# Designing a minibinder for an SCP domain-containing protein

The target was an SCP domain-containing protein from *Nematostella vectensis*.

Target sequence: MPPLKWDLGLQQAAETWVQHLHATRKLFADPNNKNMGESRYFNTSKSRKYLCVAAVDSWYFQIDKYAKRGYCSRPPYHGDYSIADFVQLMWKNTKDVGIAISGDYVVARFAPRGNIPGQVAANVNCPLLP

Starting binder sequence: MKKSKKTEEGYKLLKSILKVLLNVTPVKDIIEYIFLIFKNKKILKNFYNALKDIAIEEGLDIKEVEKLFKKEMKKLEEEKKK

Structure prediction before any mutation:
């Protein structure tokens, strides 16, 4: 897996959407997003100190469900809502990322987008945890 | 000499995520969070090695990384003795 590169365009797209989530106080997918991967996080902790780290940890932690379902050995056709963020984070063909924060909300945008039906087996390997 | 393909991919993923996070989070907060969540010494050593590698590549204060990890590791070891 090549390292993800920070992309200002993706960061700006994440900024636009995260400001909308903050303003509406709802956590939901951008209905106008056609081409980017998108992960979202709402902080329920009292402190925002670790906001972005907690967001990424929450997305990666979906590996627990992914592994318990046997998907590390037998990848699914598509990542459902409960594992989609892990699938995107691990997506081999994704090269770029941008993350933005507004209030208790975090949005990440990824390109090329992952979690394409039928392509999980080619793009996601379960890592050995450090 | 490199380990298995899965181990190397895991380490590369770890570094990639940490580099992304450093764009939006101070290294002190990343280290503190790691010790809130992970208690396994092998896992913590991999985070430490990844942050040191990033420091060489991108100019983090490697001495501050070492100091913060030593402080948190000492606290963890004292917790385990209880």
């Amino acid at each position: 897996m090549p390292p993800l590169k920070w992309d200002l365009g993706l960061q700006q797209a994440a900024e636009t959407w995260v400001q909308h989530l903050h303003a509406t106080r709802k956590l939901f997918a951008d209905p106008n997003n056609k081409n980017m991967g998108e992960s979202r996080y709402f902080n329920t902790s009292k402190s925002r100190k670790y906001l972005c780290v907690a967001a990424v940890d929450s997305w990666y932690f979906q590996i627990d469900k992914y592994a318990k379902r046997g998907y590390c050995s037998r990848p699914p056709y598509h990542g459902d809502y409960s594992i989609a963020d892990f699938v995107q984070l691990m997506w081999k063909n994704t090269k770029d990322v941008g993350i933005a924060i507004s209030g208790d909300y975090v949005v990440a945008r990824f390109a090329p987008r992952g979690n394409i039906p039928g392509q999980v087996a080619a793009n996601v390997n379960c890592p050995l945890l450090p | 000499m490199k380990k298995s393909k899965k181990t190397e991919e895991g380490y590369k993923l770890l570094k990639s995520i940490l580099k992304v996070l450093l764009n939006v989070t101070p290294v002190k907060d990343i280290i503190e969070y790691i010790f809130l969540i992970f208690k396994n010494k092998k896992i913590l050593k991999n985070f430490y090695n990844a942050l040191k590698d990033i420091a060489i590549e991108e100019g983090l204060d490697i001495k501050e990384v070492e100091k913060l990890f030593k402080k948190e590791m000492k606290k963890l070891e004292e917790e385990k003795k209880k």

All complexes were modeled, so the structures and binding outcomes are predictions rather than measurements.

## Candidate 1: L21D/K42L

L21D/K42L was predicted to diminish binding sharply, and no reliable pose emerged. In the first helix of the starting binder, L21 had rested against target C52, V53 and V56, while K42 had no consistent contact. Placing a charge on that nonpolar patch was the likelier problem.

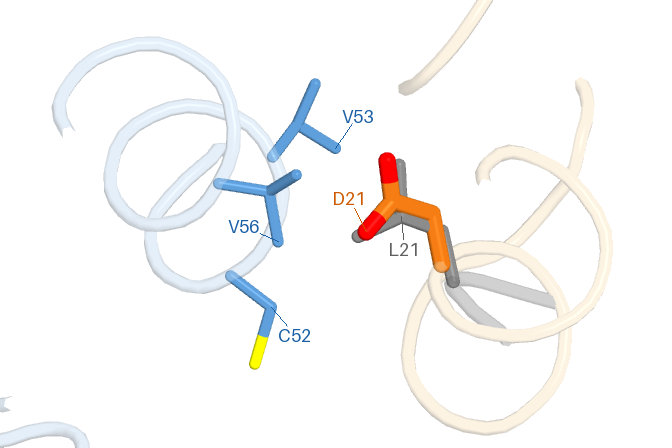
L21D is overlaid on the earlier pose beside target C52, V53 and V56, with the old side chain gray, the new one orange and target residues blue. Each close-up shows one of several predicted models, with close polar atoms joined by dashes; only those that persist from model to model count as bonds in the text.

## Candidate 2: Y33N/I43V

Y33N/I43V was predicted to be very harmful, leaving the binder's placement uncertain. Y33, in the second helix, had covered target Y50, V53, A54 and D57 and hydrogen-bonded to D57. I43 had touched target P130. Both replacements were smaller and probably gave up packing surface.

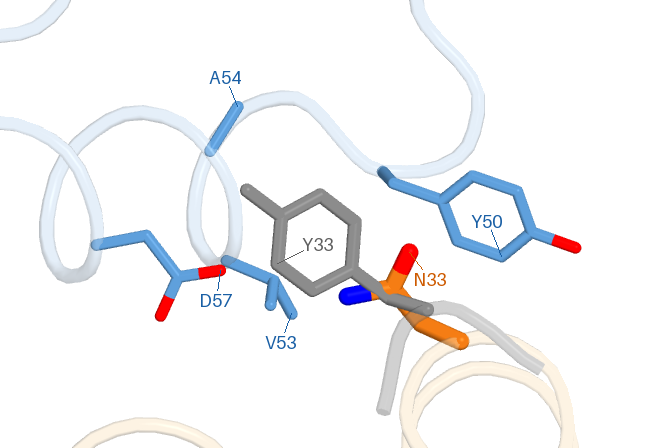
Y33N is shown with target Y50, V53, A54 and D57.

## Candidate 3: V24H/Y33N

For V24H/Y33N, the prediction was a steep drop in binding, without a dependable pose. Binder V24 had sat against target W6 and C52, where histidine may have been too bulky or polar. The recurrence of Y33N cast suspicion on asparagine, though it was never tested alone.

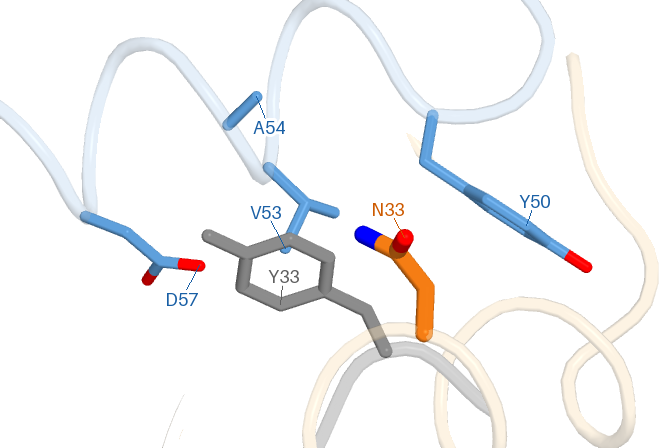
Target Y50, V53, A54 and D57 are drawn around Y33N.

## Candidate 4: D29E/E32S

D29E/E32S was predicted to diminish binding greatly. Both original acids, in the binder's second helix, had formed salt bridges with target K49, and both bridges disappeared. So did E32's hydrogen bond to target Y50 and the packing of binder D29 and L36 on that ring. Keeping a negative charge at position 29 was apparently not enough.

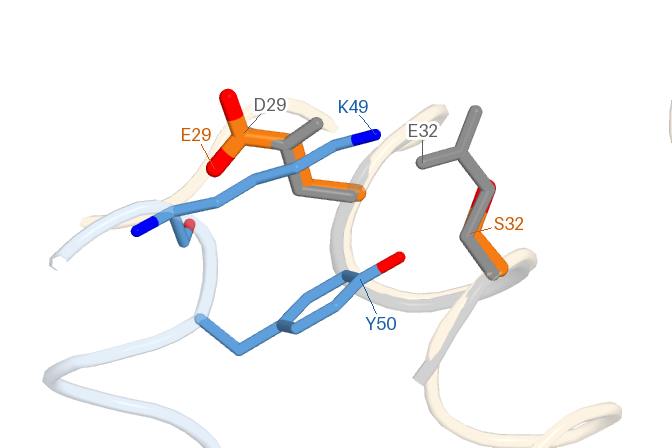
D29E and E32S appear beside target K49 and Y50.

## Candidate 5: E9I/L21M

A large predicted loss of binding followed E9I/L21M, and the complex could not be modeled with confidence. Binder E9 had only grazed target N125. Methionine kept position 21 nonpolar but may have fitted target C52, V53 and V56 less well than branched leucine.

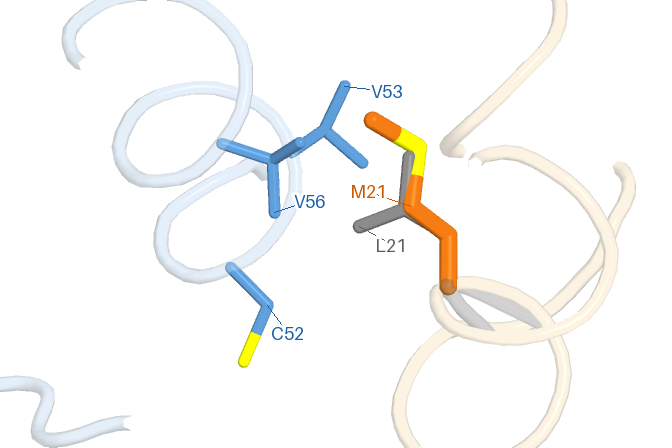
L21M is shown against target C52, V53 and V56.

## Candidate 6: I17V/D29E

I17V/D29E was predicted to be harmful. Shortening binder I17 removed a faint contact with target L89. E29 still lay against target K49 and Y50 but again formed no salt bridge, suggesting that the shorter aspartate positioned its charge better.

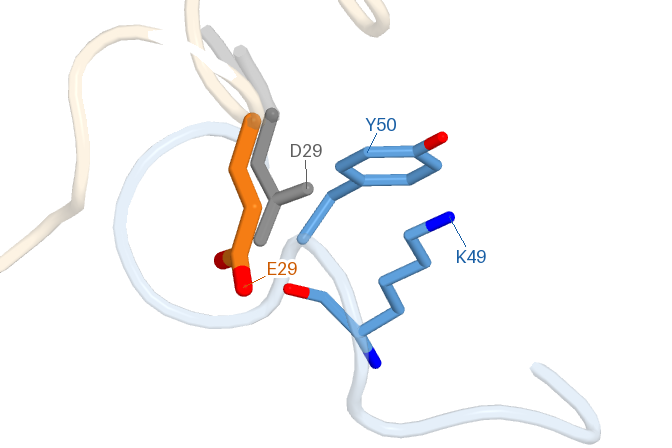
D29E is shown near target K49 and Y50.

## Candidate 7: L13Q/Y33H

L13Q/Y33H was predicted to boost binding and became the best design so far. Binder Q13 kept leucine's contacts with target M1 and M90, gave up Y60 and P127, and added a hydrogen bond to the L89 backbone. H33 preserved tyrosine's packing and its bond to target D57, so a smaller polar ring seemed sufficient.

The pose also shifted. Binder K6 moved from target L128 to N125, and binder T7 reached target P127 and L129, while binder N23 and D29 lost some packing. The gain could not be assigned to either mutation alone.

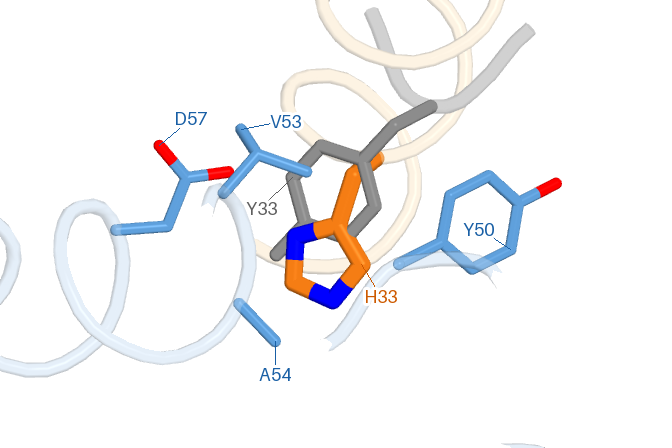
Y33H is drawn with target Y50, V53, A54 and D57.

## Candidate 8: K6S/S16T

K6S/S16T was predicted to be strongly harmful. Binder S6 lost lysine's contact with target N125, and neighboring T7 left target P127. Binder T16 touched target P3 and L4 but lacked serine's hydrogen bond to the L4 backbone, perhaps because its extra methyl group misaligned the hydroxyl.

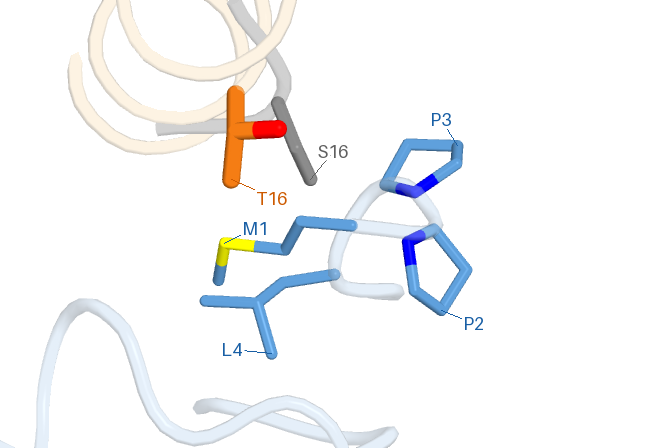
S16T is shown alongside target M1, P2, P3 and L4.

## Candidate 9: K12E/Q13R

With K12E/Q13R, predicted binding rose, and both mutations joined H33 in the best design so far. Binder R13 lay against target L4 and M90 and hydrogen-bonded to the backbone of L89, W91 and T94. Arginine's length and multiple donors plausibly suited this cluster of carbonyls better than glutamine did.

E12 only brushed target M1, but binder E9 gained a salt bridge to target K92. Removing the nearby positive charge of K12 may have encouraged that pairing.

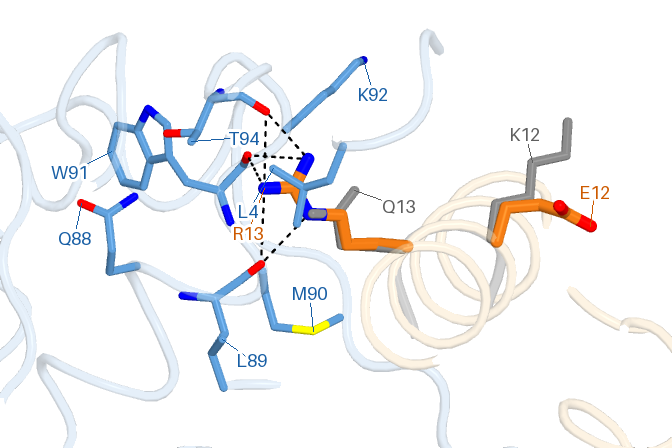
Q13R and K12E are shown with target L4, Q88, L89, M90, W91, K92 and T94.

## Candidate 10: E12M/L14Y

E12M/L14Y was predicted to diminish binding substantially. The mutated positions kept their partners, with 12 grazing target M1 and 14 resting on target Y60. However, binder S16 lost its backbone hydrogen bond to target L4, and binder K3 and F38 left target L129 and D57, respectively. The larger tyrosine may have nudged the helix out of place.

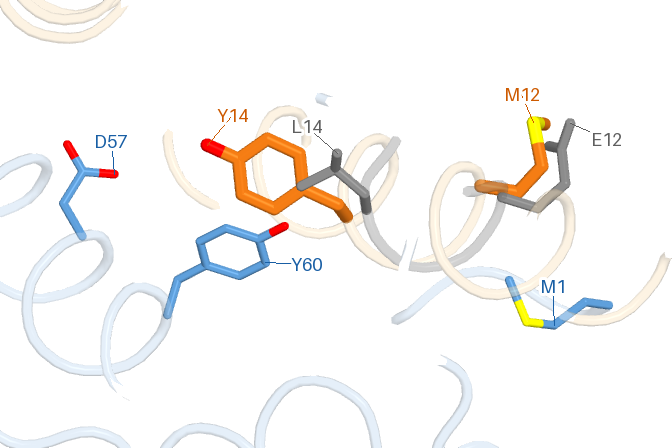
L14Y and E12M appear with target M1, D57 and Y60.

## Candidate 11: Y11F/I37V

The models predicted Y11F/I37V to be very harmful. Binder position 11 remained peripheral, while the shorter V37 kept target F61 but lost D57. Packing also rearranged along the binder's first helix, where V20 left target W6 and L21 left target V53. These losses may have outweighed new contacts, such as binder L14 with target P127.

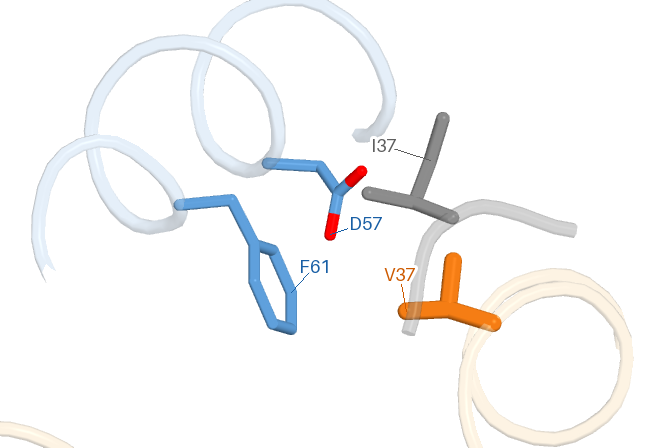
I37V is shown beside target D57 and F61.

## Candidate 12: T7Q/N23K

T7Q/N23K was predicted to be harmless but no improvement, and it was not kept. Binder Q7 traded threonine's packing on target P127 for a hydrogen bond to the L129 backbone, which binder K3 no longer touched. K23 merely skimmed target W6. Gains and losses seemed to balance.

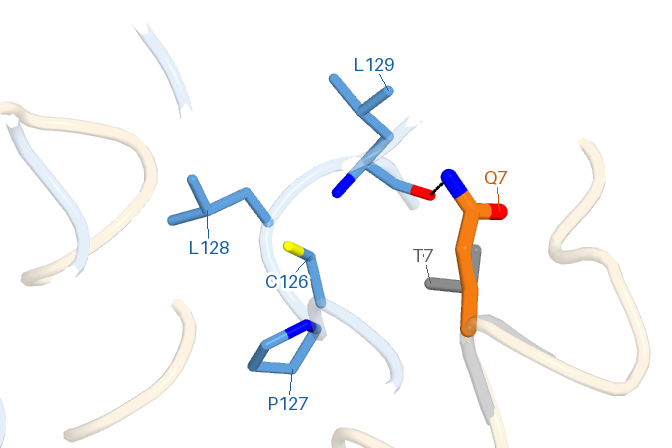
T7Q is drawn with target C126, P127, L128 and L129.

## Candidate 13: I17E/K42W

Predicted binding fell steeply with I17E/K42W. Binder W42 made firmer contact with target L129 and P130 than lysine had, and E17 still touched target L89. The contacts alone did not explain the drop, but burying a carboxylate beside a leucine could have been costly.

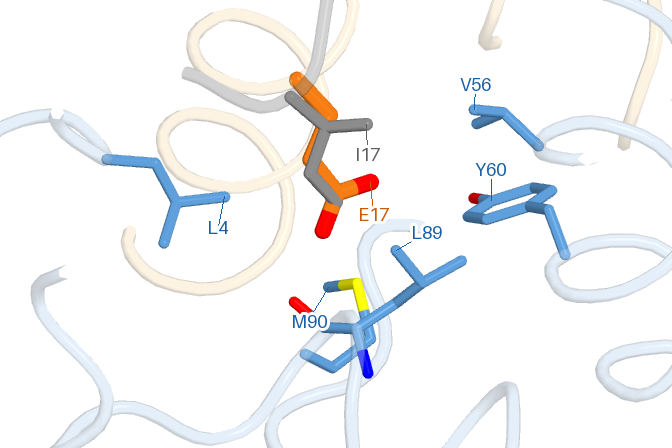
I17E is shown among target L4, V56, Y60, L89 and M90.

## Candidate 14: T7I/T25M

T7I/T25M left predicted binding about the same and was not carried forward. Binder I7 added target L129 to its P127 contact, and M25, in the loop after the first helix, extended from target V53 to Y50 and C52. The extra nonpolar contact brought no evident benefit.

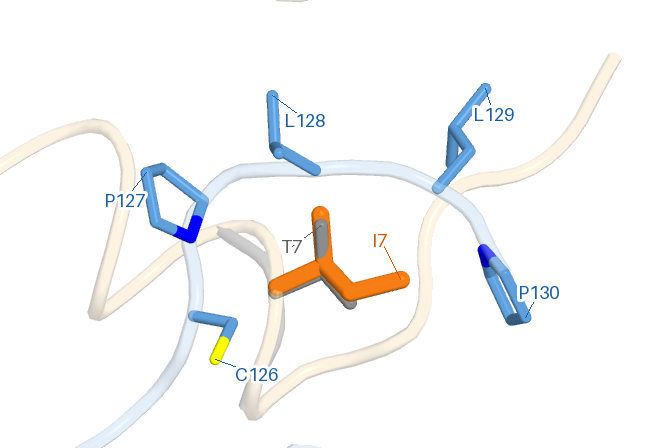
T7I appears next to target C126, P127, L128, L129 and P130.

## Candidate 15: T7I/G10D

T7I/G10D was predicted to be severely harmful and gave no trustworthy pose. Since T7I had been tolerated in the previous candidate, G10D was the probable cause. Binder G10 lay close to target M90, N125, C126 and P127, likely leaving little room for a charged side chain.

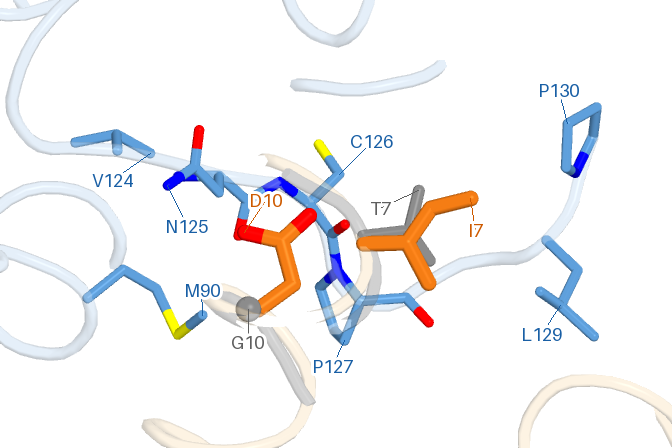
G10D and T7I are overlaid on the earlier pose with target M90, V124, N125, C126, P127, L129 and P130.

## Candidate 16: T7E/F38Y

T7E/F38Y was predicted to diminish binding. Binder Y38 kept phenylalanine's packing on target D57, Y60 and F61 and added hydrogen bonds to the D57 and F61 backbone. Binder E7 moved from target P127 to L128. The new bonds may not have repaid the cost of bringing polar groups against largely nonpolar surfaces.

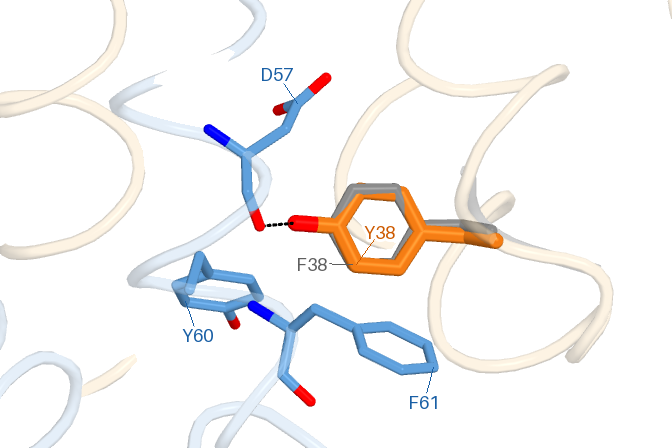
F38Y is shown with target D57, Y60 and F61.

## Candidate 17: R13Q/H33Y

R13Q/H33Y, which restored earlier residues, was predicted to be highly harmful. Binder Q13 made none of arginine's backbone hydrogen bonds, whereas Y33 matched histidine's contacts. The pose shifted, detaching binder K3, K6 and T7 from target L129, N125 and P127. This supported a role for R13 without excluding one for H33.

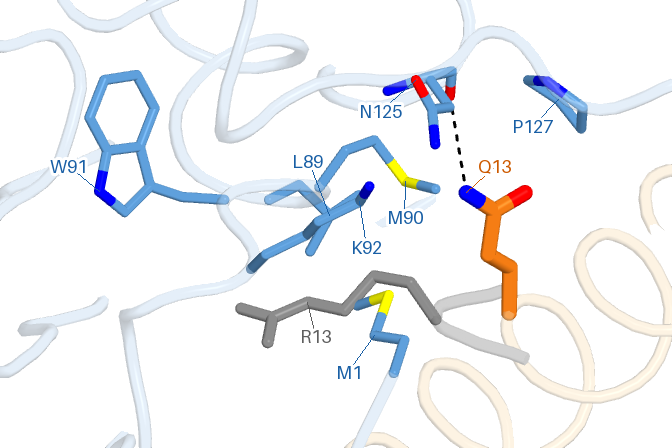
R13Q is drawn with target M1, L89, M90, W91, K92, N125 and P127.

## Candidate 18: N46M/F47W

N46M/F47W, in the binder's third helix, was predicted to diminish binding markedly. M46 touched target P127 and L128 but could not replace asparagine's hydrogen bond to the P127 backbone. W47 spread from target Y60 to D57, while binder F38 lost Y60, possibly crowded out by the larger ring.

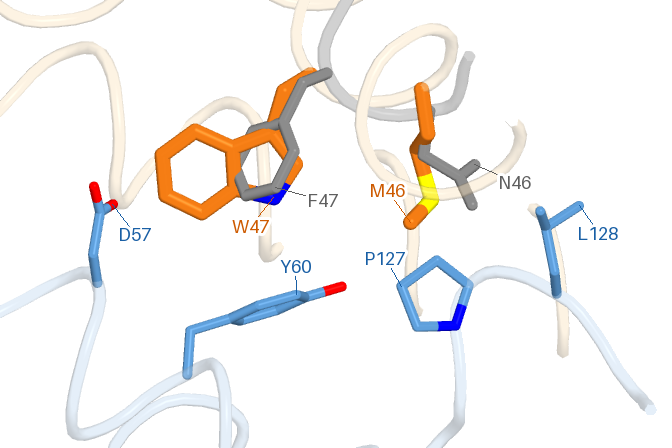
N46M and F47W are shown with target D57, Y60, P127 and L128.

## Candidate 19: K3R/F47Y

K3R/F47Y was predicted to be harmful. Binder R3 kept lysine's contact with target L129. Y47 hydrogen-bonded to target D57 and lay against Y60 and F61, and binder N40 and K42 also gained hydrogen bonds. Yet binder I37 lost target F61 and F38 again lost Y60, suggesting that enlarging position 47 disturbed its neighbors.

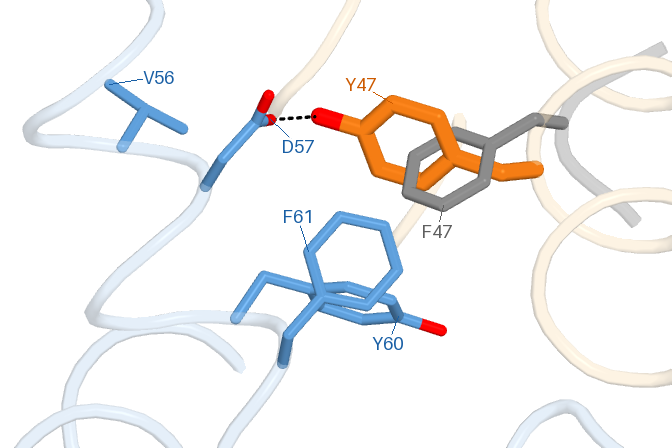
F47Y appears beside target V56, D57, Y60 and F61.

## The best design and what the target favors

Candidate 9 was the best overall, differing from the start by K12E/L13R/Y33H. It had a confidently modeled interface and was predicted to bind much better than the starting design.

Final binder sequence: MKKSKKTEEGYERLKSILKVLLNVTPVKDIIEHIFLIFKNKKILKNFYNALKDIAIEEGLDIKEVEKLFKKEMKKLEEEKKK

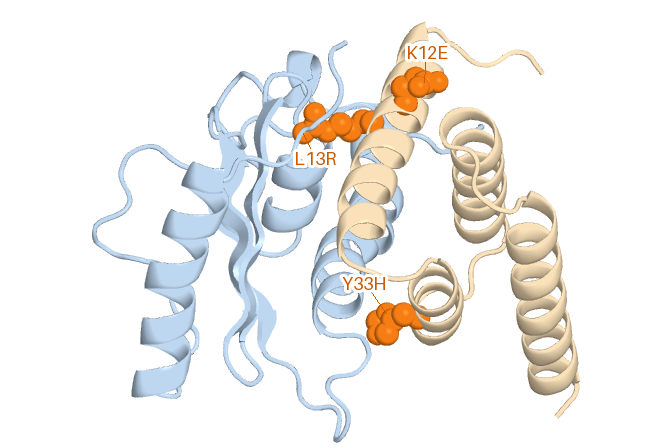
The final complex is shown with the target pale blue, the binder pale orange and side chains that differ from the start as orange spheres.

Mutations came in pairs, so preferences at single positions remained inferences. In the binder's first helix, the predictions favored arginine at 13 to reach the backbone of target L89, W91 and T94, serine at 16 for the target L4 backbone, and glutamate at 9 for target K92. Nonpolar L14, I17, V20, L21 and V24 covered the target's hydrophobic surface, including L4, W6, V53, V56, Y60 and L89, and glycine at 10 allowed a close approach.

Further along the binder, the predictions favored D29 and E32 facing target K49, and a hydrogen-bonding ring at 33, with histidine in the best design, between target Y50 and D57. I37, F38 and F47 supplied packing around target Y60 and F61, while N46 bonded to the target P127 backbone.

The predictions argued against acids at binder positions 10, 17 and 21, glutamate at 29, asparagine at 33 and larger rings at 47. Positions 7, 23 and 25 tolerated some change, but added contacts were no advantage when they came at the expense of existing hydrogen bonds or packing.